Side-chain swaps in a minibinder against a WbuC-family cupin

The target is a cupin fold metalloprotein of the WbuC family, from Flavobacteriaceae.

Target sequence: MKNSKKLIEEYSHSGKGYNPYLIGPKWQVAQLNFMPELAPDAIKKIDVHHNTDETFLLMAGQAVLIAAKINNKELSFEVINLAPKKLYNIPKGCWHNIALSTDAEVLITEDANTHLGDYEFYYLNQEEQTELGLLIQSVWRK

Starting binder sequence: MIRVEEARTADELFDALARELPAAAVLAEKWRRHGSEERERKALELHRQFKREGPTVGVLAFALAKQVLGMEPPI

Modelled complex:
Amino acid sequence: MKNSKKLIEEYSHSGKGYNPYLIGPKWQVAQLNFMPELAPDAIKKIDVHHNTDETFLLMAGQAVLIAAKINNKELSFEVINLAPKKLYNIPKGCWHNIALSTDAEVLITEDANTHLGDYEFYYLNQEEQTELGLLIQSVWRK
Amino acid sequence: MIRVEEARTADELFDALARELPAAAVLAEKWRRHGSEERERKALELHRQFKREGPTVGVLAFALAKQVLGMEPPI
């Protein structure tokens, strides 16, 4: 039970996947832990937010941040293996996802309530999934 | 008008949520189209937890979207 009289609020996330444990009126903070859909060889879709940037900070494990462009129905990827203590930003309008090791923990910030409407999904075909998997593997640290 | 904390049914809850958090209007629409007795039981369970623990309405909206209405959050 949360103590509503404390001045300092504490949040944590030990389960799988995405947990926006702090949603204010203007911004939100989430922790993203591993889930099978984000395994390096399992990425099947990307998403975009048109009204917010989204930041990623590696807290544990390994993560590869994915950005994509769609030009004339042709998809191209840019990937980067997150360095500890470095903040990465995906600008609004940029297609993205992230690949995670099983012990990964990533802190995410963005505008509040993006999950209520500020997103689109693009589902990768098999060729795109294969290309992305190879790119992720090429930067994956052993 | 009924406030989020005063709601006693899912209809009242989603309508009140849409008033206090306009971005949640989509949840009220989805509830009207896809509501069920089972989903109402889950929604009211989350509502009781919200009243006990006092998180923001945004966190309640996220929980309702994902756990009651089956919405998949983006990354």

All structures and outcomes here are model predictions, and experiments might show something different.

1. Q: The parent, meaning the best design so far, is initially the starting binder. Its L27, in helix 2, rests on target L116, and its V59, in helix 4, on target I23. Is predicted binding preserved, improved or reduced following L27G+V59L? A: Greatly reduced. The model cannot place this variant reliably. Glycine removes a hydrophobic contact and may loosen the helix, while leucine may crowd I23, but either swap could be responsible.

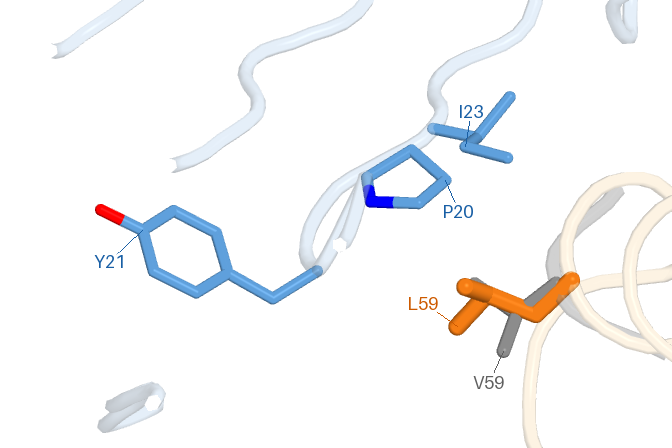
V59L beside target P20, Y21 and I23, with the old side chain gray, the new one orange and target residues blue. Only one of the repeated predictions is pictured each time, with dashes for its possible hydrogen bonds; only those that persist from model to model count as bonds in the text.

2. Q: In the binder's tail, E72 forms a salt bridge with target K45. The terminal I75 lies against target L32, and its backbone hydrogen-bonds to target D47, H49 and H96. How does E72Q+I75H alter predicted recognition of the target? A: Recognition worsens sharply. Q72 only grazes target Y119 and F121. H75 contacts target Y18 and L32 and hydrogen-bonds to target E54, but the salt bridge and backbone bonds are gone. Both losses probably matter, though their shares are unknown.

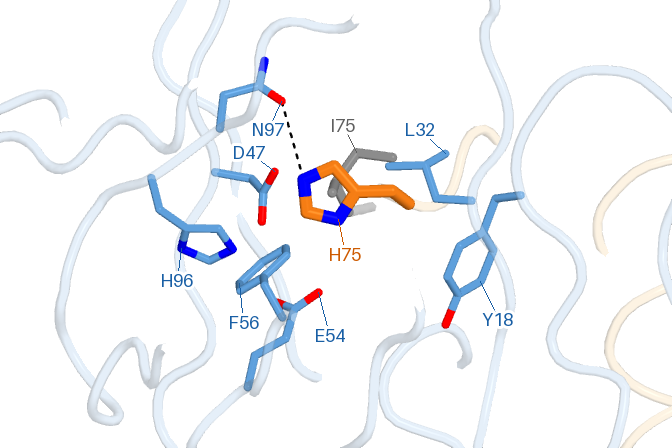
I75H among target Y18, L32, D47, E54 and H96.

3. Q: Binder G58, in helix 4, brushes target I23 and N113, while M71, in the tail, brushes target H115 and Y119. Is the interaction likely to be reinforced by G58Y+M71H? A: No, likely undermined, and badly. No dependable bound arrangement emerges. There may be little room for a ring at position 58, although the histidine could also contribute.

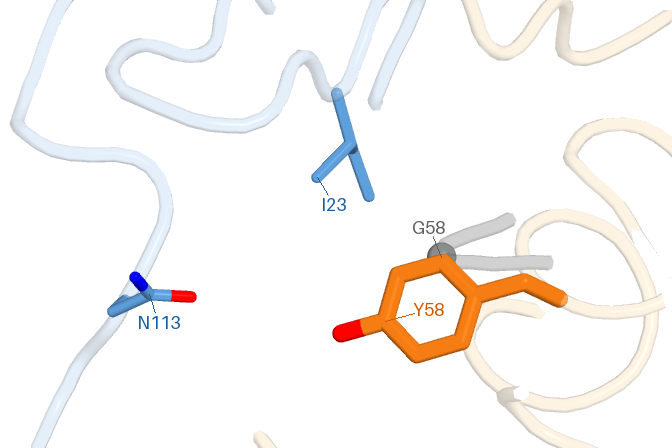
G58Y near target I23 and N113.

4. Q: Binder T56, in the loop before helix 4, hydrogen-bonds to the backbone of target I23. Is predicted binding preserved, improved or reduced following T56D? A: Preserved, more or less, and the parent stays. D56 keeps only a glancing contact with I23, while binder A23 gains one with target N113. The threonine's bond appears dispensable, or its loss is offset.

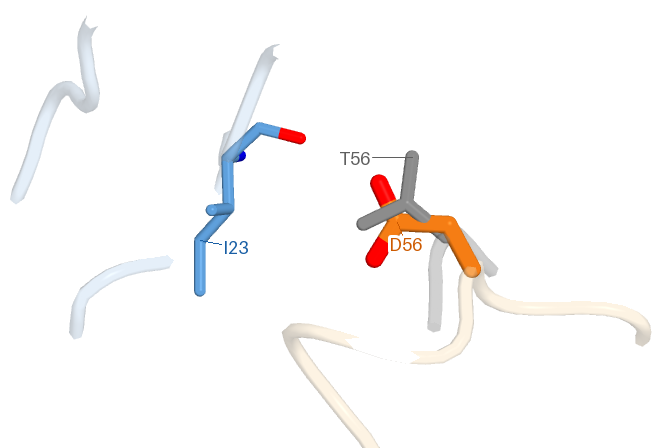
T56D next to target I23.

5. Q: Binder V59 sits on target I23, and binder I75 contacts target L32 while its backbone bonds to target D47, H49 and H96. How does V59L+I75K alter predicted recognition? A: Recognition worsens greatly, with no trustworthy placement of the binder. Both variants containing V59L behave this way, which casts suspicion on leucine, but each also changes another interface residue.

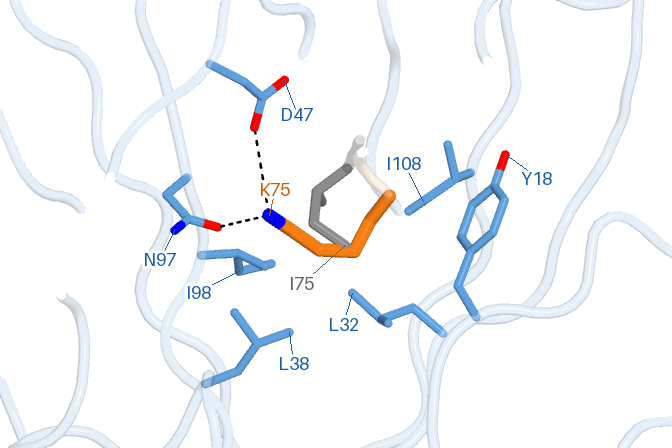
I75K with target Y18, L32, D47 and I108.

6. Q: Binder L21, in the loop before helix 2, leans on target N113, and E53, in helix 3, just reaches target K2. Is the interaction likely to be reinforced by L21S+E53Y? A: No, likely undermined. S21 scarcely meets N113 and Y53 finds no lasting partner, although binder A23 now contacts N113. Losing leucine's surface or a negative charge near K2 could account for the decline.

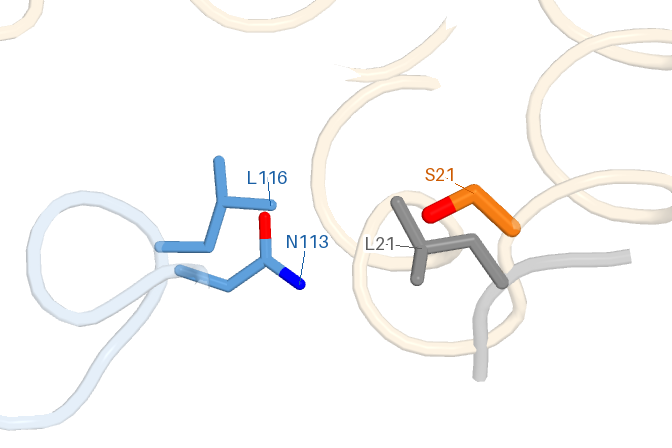
L21S near target N113 and L116.

7. Q: Binder F62, in helix 4, nestles against target Y18, P20 and H115. Is predicted binding preserved, improved or reduced following F62L? A: Greatly reduced. This single swap leaves the model unsure where the binder sits. Leucine is still hydrophobic, so the site probably needs the size and flat face of a ring to fit among these cyclic side chains.

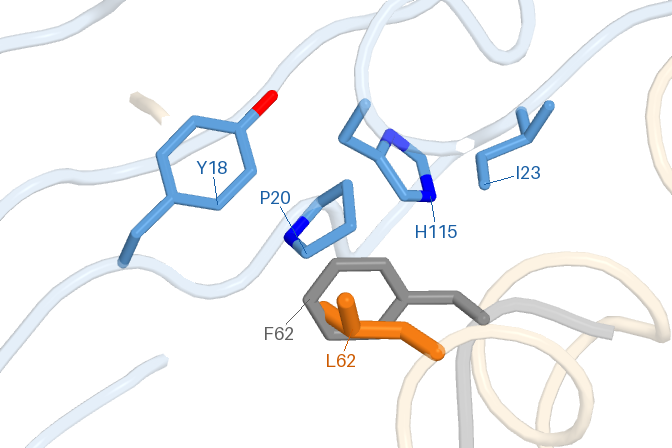
F62L with target Y18, P20, I23 and H115.

8. Q: Binder V26, in helix 2, touches target L116. How does V26Y alter predicted recognition? A: Recognition worsens sharply, and no convincing complex is found. A compact valine suits a close contact with leucine, whereas tyrosine is probably too bulky to let the helix settle there.

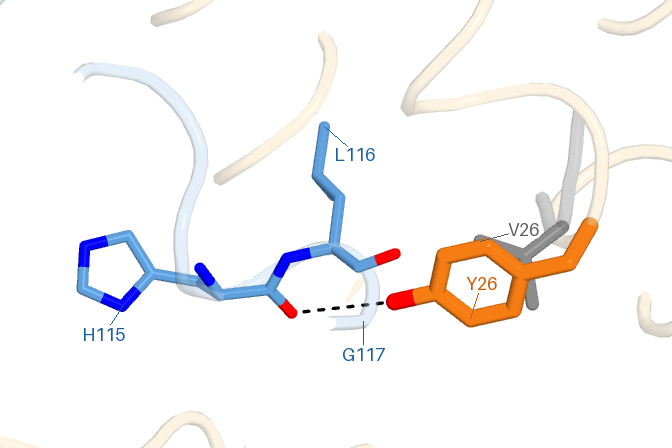
V26Y beside target H115, L116 and G117.

9. Q: Binder R52, in helix 3, has no persistent contact with the target. Is the interaction likely to be reinforced by R52K? A: No, likely left as is, and the swap is not kept. K52 makes no lasting contact either. Exchanging one positive side chain for another away from the interface would be expected to matter little.

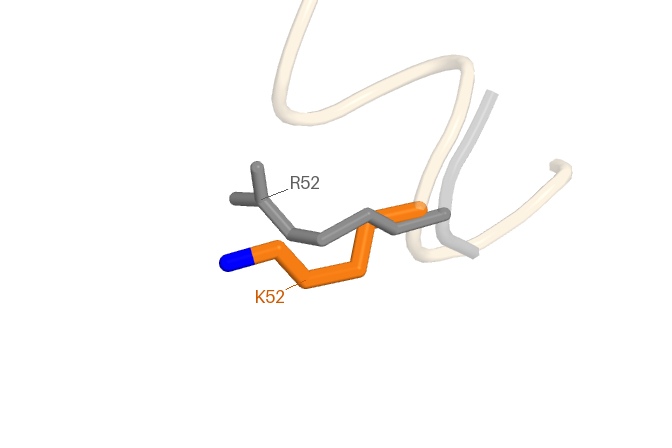
R52K, with no target residue close enough to be drawn.

10. Q: Binder P73, in the tail, lies against target Y18. Is predicted binding preserved, improved or reduced following P73M? A: Improved, and this variant becomes the parent. M73 rests on target H115 instead, and binder E72 now also fits against its salt-bridge partner, target K45. Methionine's reach and freer backbone may let the tail seat more comfortably.

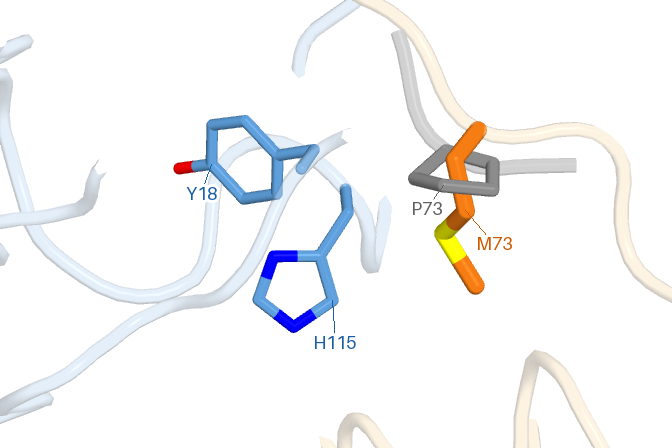
P73M with target Y18 and H115.

11. Q: In the new parent, I75 contacts target L32 and F56, with backbone bonds to target D47, H49 and H96. How does I75K alone alter predicted recognition? A: Recognition worsens greatly. K75 touches target Y18, L32 and I108 and forms a salt bridge with target E54, but the backbone bonds disappear. Binder P74 also loses its contact with D47, and binder A23 with target L116. As with histidine, reaching E54 seems to draw the terminus out of position, at a cost the new bond does not repay.

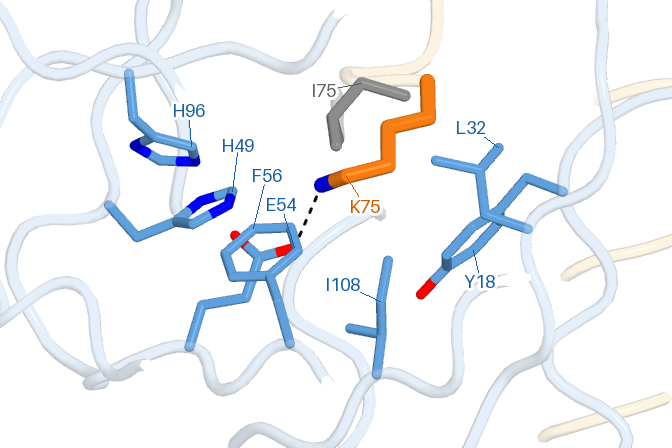
I75K among target Y18, L32, E54, F56 and I108.

12. Q: Binder A61, in helix 4, makes no regular contact with the target. Is the interaction likely to be reinforced by A61S? A: Yes, likely reinforced, so S61 joins M73 in the parent. The serine hydrogen-bonds to target H115 and touches target L116. The backbone of binder F62 also bonds to H115, binder L21 gains target L116, and binder V59 gains target L22. A small hydroxyl appears to give the histidine a partner without crowding the helix.

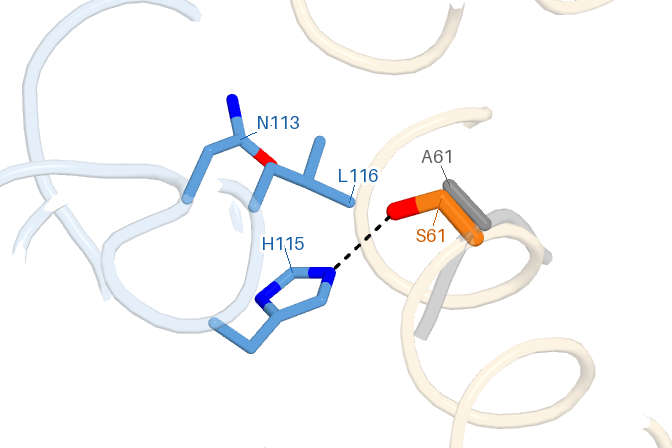
A61S beside target N113, H115 and L116.

13. Q: Binder A24, in helix 2, skims target L116, and G58, in helix 4, skims target I23, N113 and H115. Is predicted binding preserved, improved or reduced following A24V+G58P? A: Greatly reduced. V24 meets L116 and P58 meets I23, but the binder shifts. Binder L21 loses N113 and L116, and binder A23 loses L116 too. Added bulk may displace established contacts, which would also fit G58Y, though neither position is tested alone.

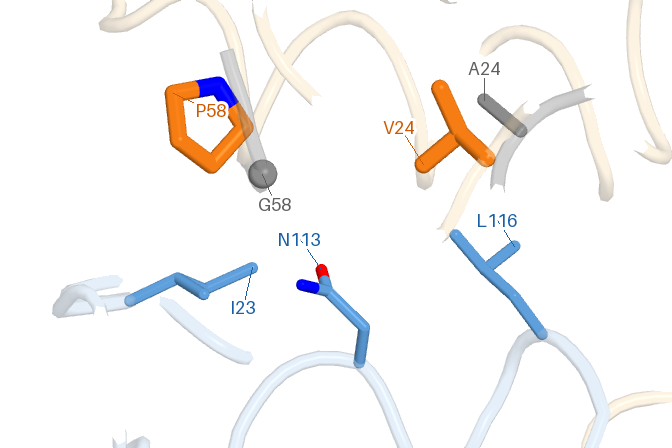
A24V+G58P with target I23, N113 and L116.

14. Q: Binder F62 contacts target Y18, P20 and H115, and now bonds to H115 through its backbone. How does F62A alter predicted recognition? A: Recognition worsens sharply. A62 still touches P20 and H115 but loses Y18 and the backbone bond. Binder S61 also loses its bond to H115, and the added contacts of binder L21 and V59 vanish. Together with F62L, this suggests that the ring positions the surrounding interface.

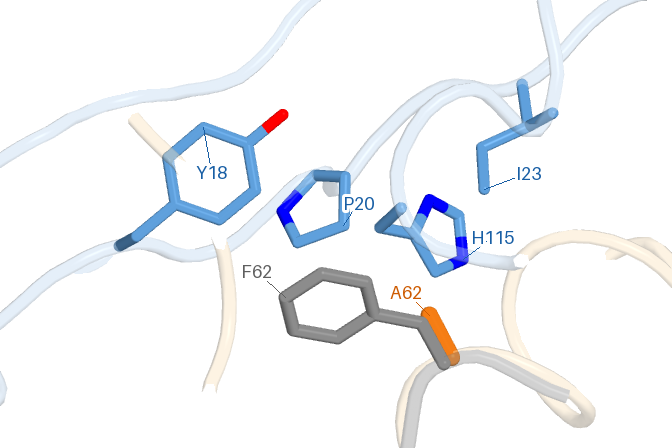
F62A with target Y18, P20, I23 and H115.

15. Q: Binder S61 bonds to target H115 and touches target L116, while F62 contacts target Y18, P20 and H115. Is the interaction likely to be reinforced by S61A+F62Y? A: No, likely undermined. Y62 keeps the ring contacts, but both hydrogen bonds to H115 go, and binder L21 and A23 lose L116. Undoing the helpful serine could explain the decline, so tyrosine's own effect is uncertain.

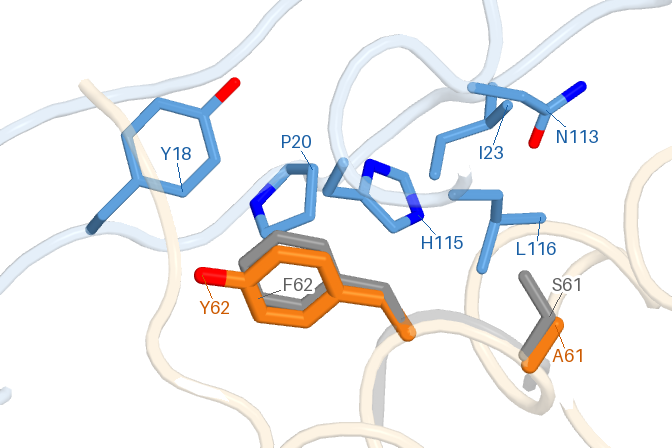
S61A+F62Y among target Y18, P20, H115 and L116.

16. Q: In the loop before helix 4, binder P55 has no stable target contact, while T56 touches target I23 and bonds to its backbone. Is predicted binding preserved, improved or reduced following P55R+T56D? A: Improved, and both swaps are kept. R55 lies against target Y11 and hydrogen-bonds to the backbone of target P20 and Y21, a role suited to arginine's long reach and donor groups. D56 retains the I23 contacts and adds a salt bridge with target K2. T56D alone made little difference in an earlier parent, so arginine may drive the gain or help position the aspartate, but P55R is never tested separately.

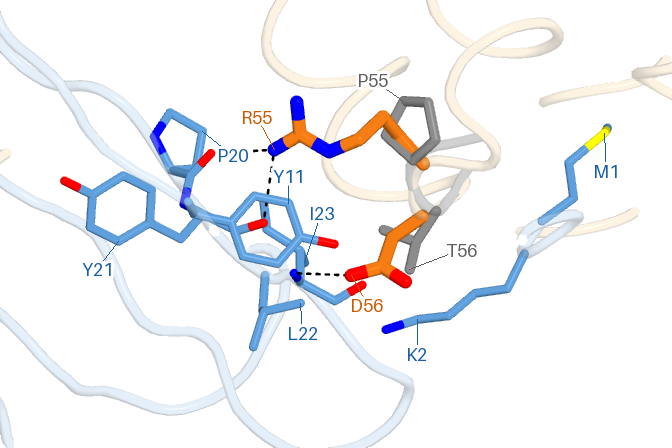
P55R+T56D with target K2, Y11, P20, Y21 and I23.

The best design overall carries P55R+T56D+A61S+P73M. It is predicted to bind far better than the starting binder, and its interface is modelled with confidence.

Final binder sequence: MIRVEEARTADELFDALARELPAAAVLAEKWRRHGSEERERKALELHRQFKREGRDVGVLSFALAKQVLGMEMPI

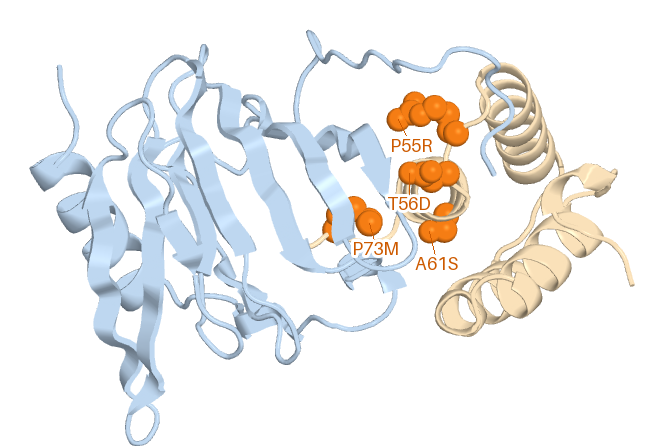
The whole final complex, with the target pale blue, the binder pale orange and side chains that differ from the start as orange spheres.

The predictions favor an aromatic ring at binder position 62, against target Y18, P20 and H115. Phenylalanine is best supported, tyrosine is unresolved, and leucine and alanine fare poorly. Next to it, they favor a small hydrogen-bonding serine at 61 for target H115.

In the tail, they favor methionine at 73, also against H115, and a hydrophobic isoleucine at 75, touching target L32 while its backbone bonds to target D47, H49 and H96. The best design also retains P74, against target H49, Y119 and F121, and an acidic E72 for target K45, though neither is changed on its own.

Around target L116, the favored side chains are the aliphatic L21, A23, V26 and L27 of the binder, with V59 covering target L22 and I23. In the loop before helix 4, arginine at 55 and aspartate at 56 are favored as a pair, engaging the target's backbone and its K2.

The predictions argue against a bulky ring at binder position 26 and against trading the terminal backbone bonds for a side-chain bond to target E54. Less firmly, since the evidence comes from paired swaps, they discourage enlarging binder positions 24, 58 and 59 or shrinking the leucines at 21 and 27.